Student: The starting design is a nanobody against an N-acetyltransferase from Lactobacillaceae.

Target sequence: MLFKYKNDYEKIAMGFLSFIPDLKEVSHVQSELAFYNQDDQHVLYLWQNDEGDFAGVVGVEIGTDFILVRHMSLSPAERTDTNLFRILNELAALYPDNRVMGSLDTAPLIAKWEQQQTKEMD

Starting nanobody: EVQLLESGGGLVQPGGSLRLSCAASGFSLSEYFMSWVRQAPGKGPEWVSGINGRVDITYYARSVKGRFTISRDNSKNTLYLQMNSLRAEDTAVYYCARLSEEDGGYGGELKYDYRGQGTLVTVSS

How does it sit on the target?

Tutor: The structures are computed, so every effect on binding is a prediction, not a measurement. Numbering is sequential along each chain. The binder's Phe33, Tyr59 and Leu99 gather around target Phe19, while its Trp47 and Leu110 lie against target Pro76. CDR2 runs along the target helix bearing Lys11 and Ser18, and CDR3 reaches target Leu74 and Arg79. Framework residues Arg62 and Lys65 form salt bridges with acidic target loops.

Student: What does V55L do in CDR2?

Tutor: It is predicted to be strongly advantageous. Val55 only grazes the target, whereas Leu55 rests against target Met14. Leucine's extra reach probably lets these hydrophobic side chains meet. This mutant becomes the reference, the design on which substitutions are made and judged.

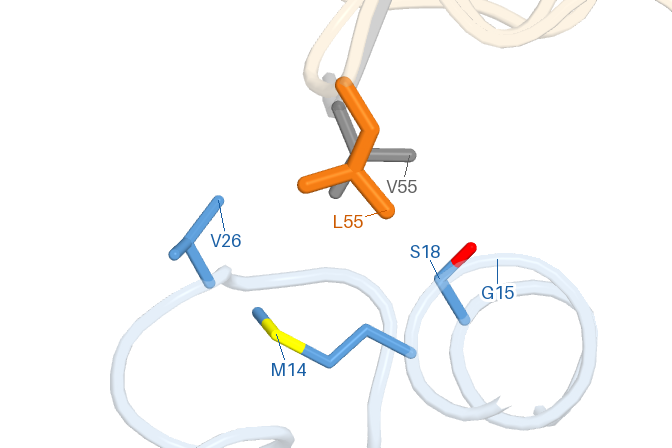
V55L with target Met14, Gly15, Ser18 and Val26, showing the old side chain in gray, the new in orange and target residues in blue. Here and below, any dashes link polar atoms that lie close in one sampled model; the discussion ignores those that don't recur across predictions.

Student: And I57K, two residues along?

Tutor: That is predicted to be severely damaging. Ile57 lies against target Lys11, and the mutant cannot be placed on the target with confidence. Putting a positive charge beside that lysine is a plausible cause.

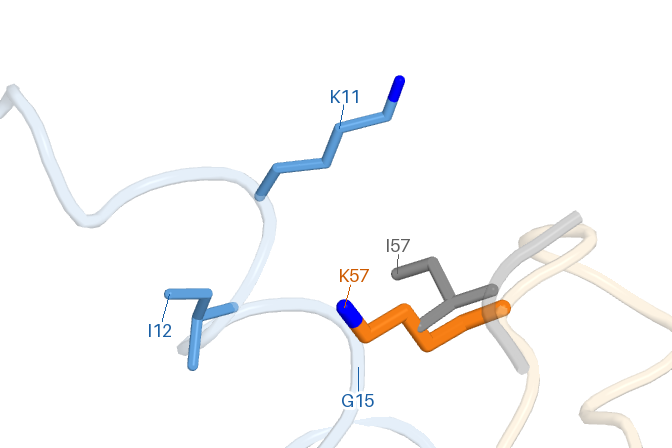
I57K beside target Lys11, Ile12 and Gly15.

Student: How does G107S/G108T in CDR3 fare?

Tutor: The pair is predicted to be highly advantageous and joins Leu55 in the reference. Both glycines skim target Arg79, as does Ser107, but Thr108 settles against target Arg79 and Thr80. Binder Arg62 gains a salt bridge to target Asp50, while binder Asp103 and Tyr106 lose target Arg79 and Leu84, respectively. Added packing or a stiffer loop may help, but neither substitution can be credited alone.

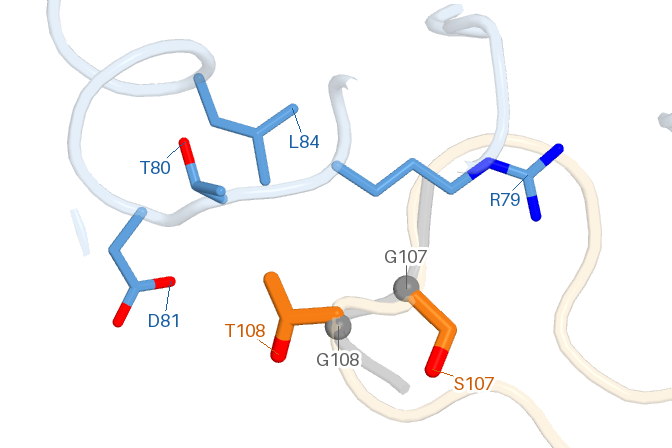
G107S/G108T with target Arg79, Thr80, Asp81 and Leu84.

Student: What about L55I, exchanging leucine for its isomer?

Tutor: It is predicted to be very damaging, so Leu55 stays. Ile55 still meets target Met14 and adds Val26, so the contacts do not explain the result. Branching close to the backbone, shared with valine, may fit poorly here.

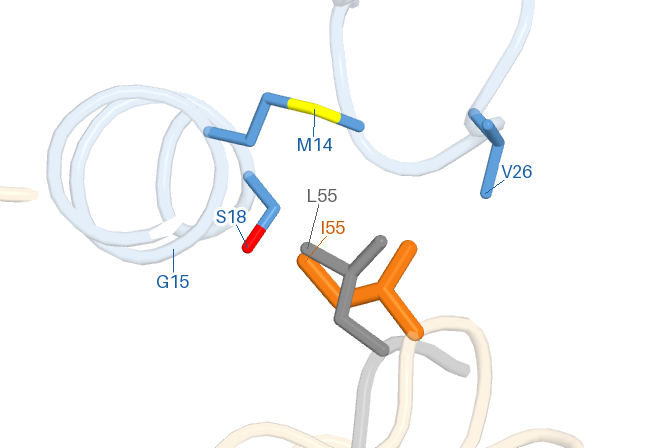
L55I among target Met14, Gly15, Ser18 and Val26.

Student: What happens with T108H?

Tutor: Histidine is predicted to be damaging. It only brushes target Arg79 and Thr80, where threonine sits closely, although binder Tyr106 regains target Leu84. The ring probably fits this surface less well than a compact side chain.

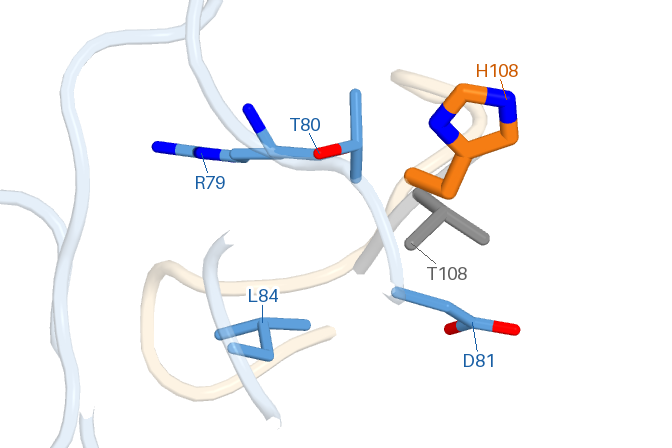
T108H near target Arg79, Thr80, Asp81 and Leu84.

Student: And F33H in CDR1?

Tutor: This substitution is predicted to be damaging. Phe33 contacts target Phe19 and Pro76. His33 keeps Phe19 and hydrogen-bonds to the backbone of target Ser18, but gives up Pro76, and binder Arg62 loses target Asp50. The new polar bond apparently cannot replace a hydrophobic ring spanning the patch.

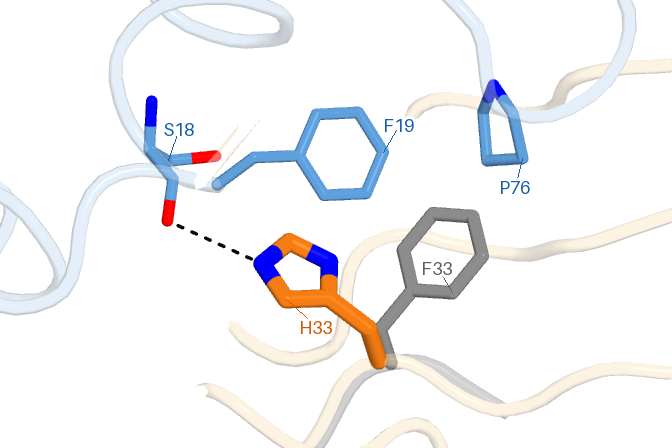
F33H with target Ser18, Phe19 and Pro76.

Student: How about D56E in CDR2?

Tutor: It is predicted to be tolerated, leaving the reference unchanged. Asp56 hardly reaches target Lys11, and Glu56 makes no lasting contact. Binder Asp103 recovers its salt bridge to target Arg79, without evident benefit.

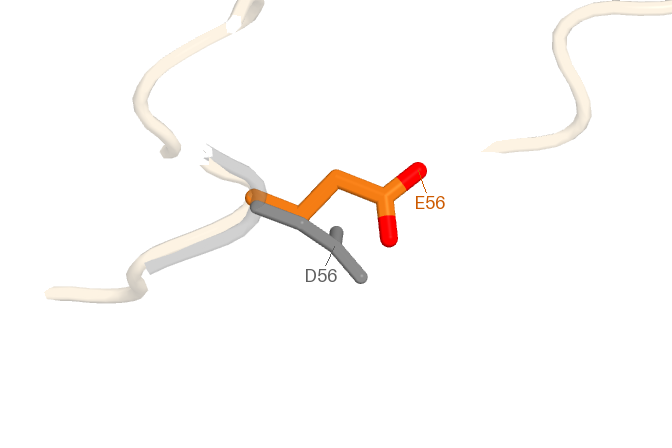
D56E, with no target residue near enough to be drawn.

Student: What does G104Y do in CDR3?

Tutor: The mutant is predicted to be damaging. Gly104 lightly touches target Phe19, Ile20, Pro21 and Arg79, while Tyr104 presses against target Pro21 and Asp105. Binder Asp103 regains its salt bridge, but those from binder Arg62 to target Asp50 and binder Glu101 to target Lys24 disappear. The bulky ring may shift the surrounding interface.

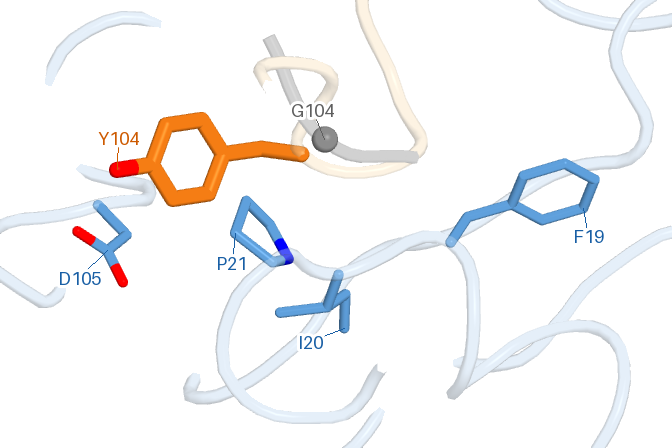
G104Y beside target Phe19, Ile20, Pro21 and Asp105.

Student: And L110Y, further along that loop?

Tutor: Tyrosine there is predicted to be severely damaging. Leu110 nestles against target Pro76 and Arg79, whereas Tyr110 finds no stable partner. Binder Tyr59 also loses target Phe19, suggesting that the larger ring disturbs packing beyond its own site.

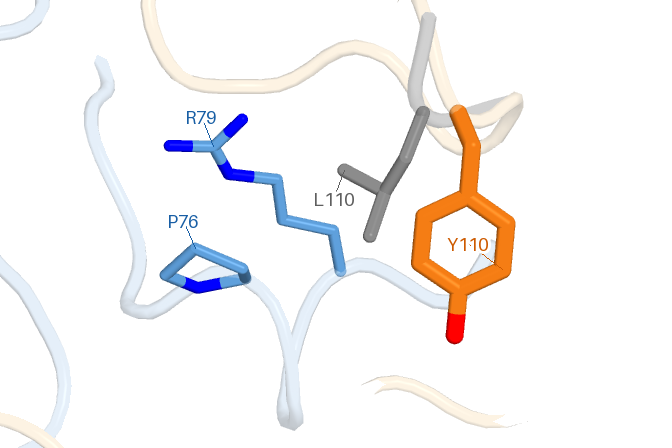
L110Y with target Pro76 and Arg79.

Student: What comes of R54K/E102D, in CDR2 and CDR3?

Tutor: Together they are predicted to be tolerated, and are not carried forward. Lys54 loses the arginine's packing against target Lys24 but preserves the salt bridge to target Glu25. Either acid at binder position 102 merely grazes target Pro21. Keeping the charges may be enough.

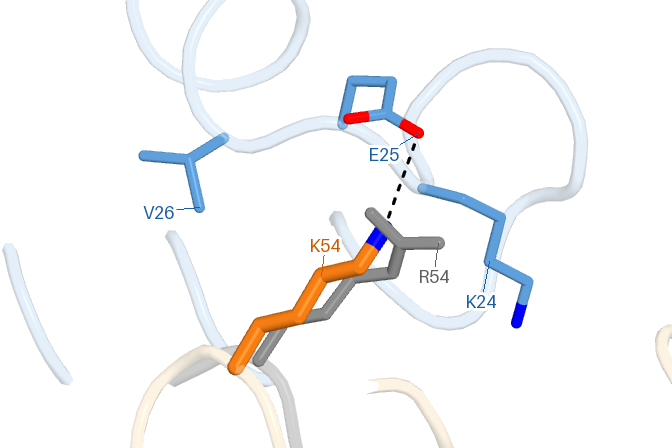
R54K near target Lys24, Glu25 and Val26.

Student: And E101D in CDR3?

Tutor: It too is predicted to be tolerated, and the reference keeps Glu101. Both acids lie against target Lys24 and form a salt bridge with it, so length seems unimportant. Elsewhere, binder Arg54 gains a hydrogen bond to that lysine's backbone, and binder Arg62 loses its salt bridge to target Glu51.

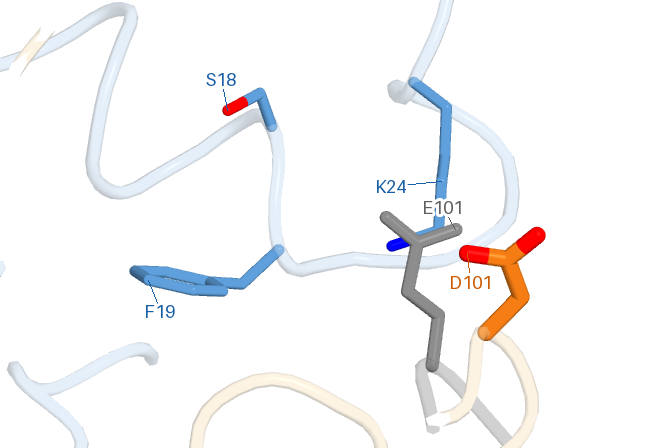
E101D with target Ser18, Phe19 and Lys24.

Student: How does L55S/S107D compare?

Tutor: This pair is predicted to be strongly damaging. Ser55 loses target Met14 and only skims Gly15 and Ser18, while Asp107, like the serine it replaces, scarcely reaches target Arg79. Lost hydrophobic packing is a likely contributor, though the two effects cannot be separated.

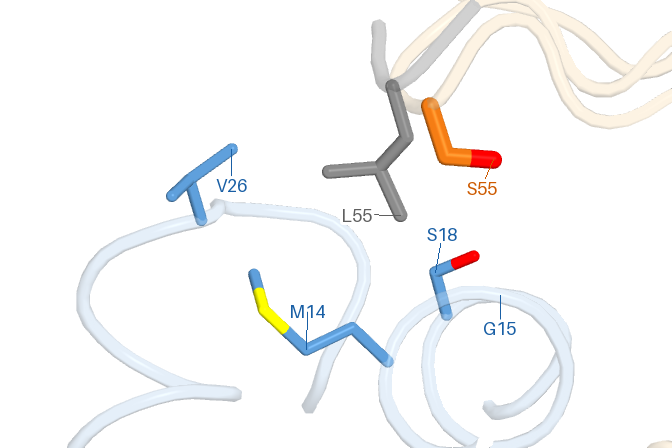
L55S among target Met14, Gly15, Ser18 and Val26.

Student: What about E102V, which removes a charge?

Tutor: Valine is predicted to be tolerated, and the reference stands. Like glutamate, it makes only glancing contact with target Pro21, which suggests a peripheral position where charge matters little.

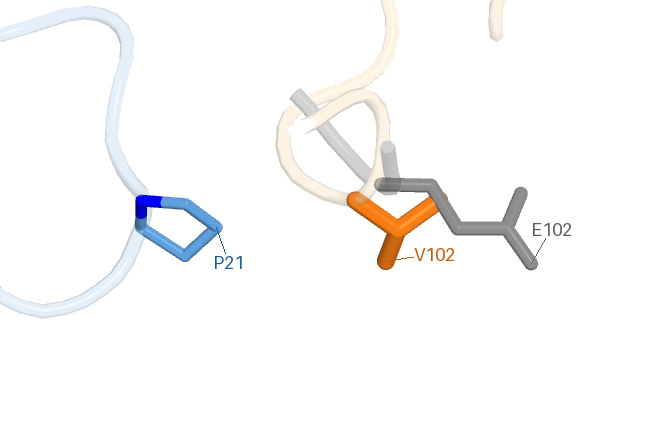
E102V beside target Pro21.

Student: And Y59G in CDR2?

Tutor: That is predicted to be highly damaging. Tyr59 lies against target Phe16 and Phe19 and hydrogen-bonds to the backbone of target Gly15. Glycine keeps none of this, and binder Phe33 loses target Pro76 as well. The ring appears to support the wider hydrophobic cluster.

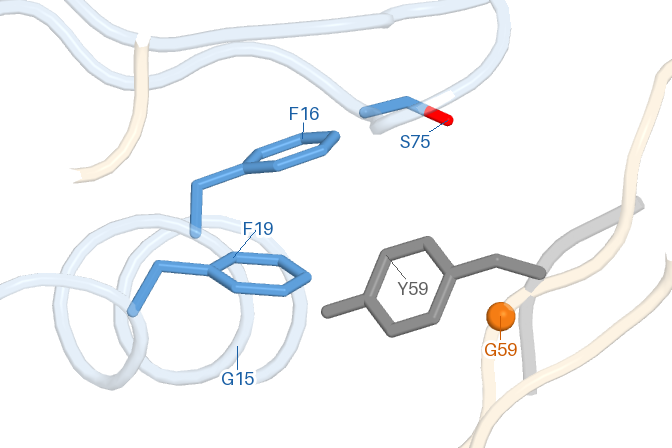
Y59G with target Gly15, Phe16, Phe19 and Ser75.

Student: What does G104T do?

Tutor: It is predicted to be advantageous, and Thr104 enters the reference. Like glycine, it only brushes target Phe19, Ile20 and Pro21, now with Met72 in place of Arg79. Binder Asp103 regains its salt bridge to target Arg79, but that also happens in damaging mutants, so the contacts offer no clear explanation. Threonine may steady the loop without tyrosine's bulk.

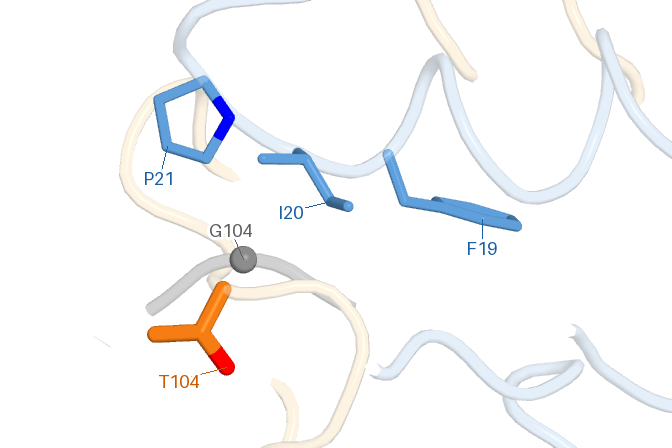
G104T near target Phe19, Ile20 and Pro21.

Student: And L55I/E101D on that reference?

Tutor: The combination is predicted to be severely damaging. Ile55 rests on target Gly15 instead of Met14. Asp101 forms a salt bridge with target Lys24, which Glu101 only grazes in this reference, and binder Arg62 loses target Asp50. The earlier single substitutions point to isoleucine as the likely cause.

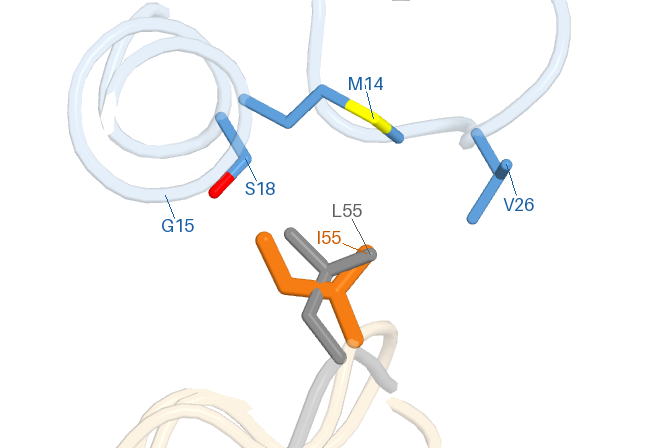
L55I with target Met14, Gly15, Ser18 and Val26.

Student: Which design ranks highest overall?

Tutor: The one carrying V55L/G104T/G107S/G108T. It is predicted to be far better than the start, with a confidently modelled interface.

Its sequence: EVQLLESGGGLVQPGGSLRLSCAASGFSLSEYFMSWVRQAPGKGPEWVSGINGRLDITYYARSVKGRFTISRDNSKNTLYLQMNSLRAEDTAVYYCARLSEEDTGYSTELKYDYRGQGTLVTVSS

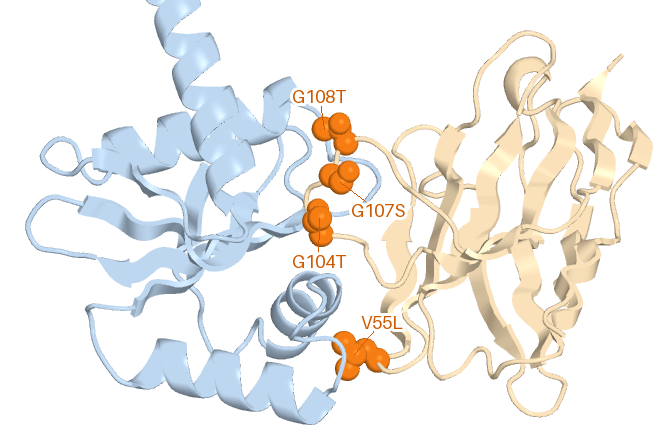
The whole final complex, with the target pale blue, the binder pale orange and side chains that differ from the start as orange spheres.

Student: So what does this target want from a binder?

Tutor: The predictions favor a closely fitted hydrophobic center: binder Phe33, Tyr59 and Leu110 over the target's Phe16, Phe19 and Pro76 patch, binder Leu55 against target Met14, and uncharged Ile57 beside target Lys11. In CDR3, they favor compact side chains, with threonine at 104 and the Ser107/Thr108 pair near target Arg79 and Thr80.

Binder Trp47, Leu99 and Tyr106 add packing, Gly105 supplies backbone hydrogen bonds, and Arg62 and Lys65 meet target acids, although no mutant tests these positions. Binder positions 54, 56 and 101 accept substitutions that preserve charge, and 102 also accepts valine.

In the binder, the predictions argue against valine, isoleucine and probably serine at 55, lysine at 57, histidine at 33, removing the ring at 59, and adding bulky rings at 104, 108 or 110.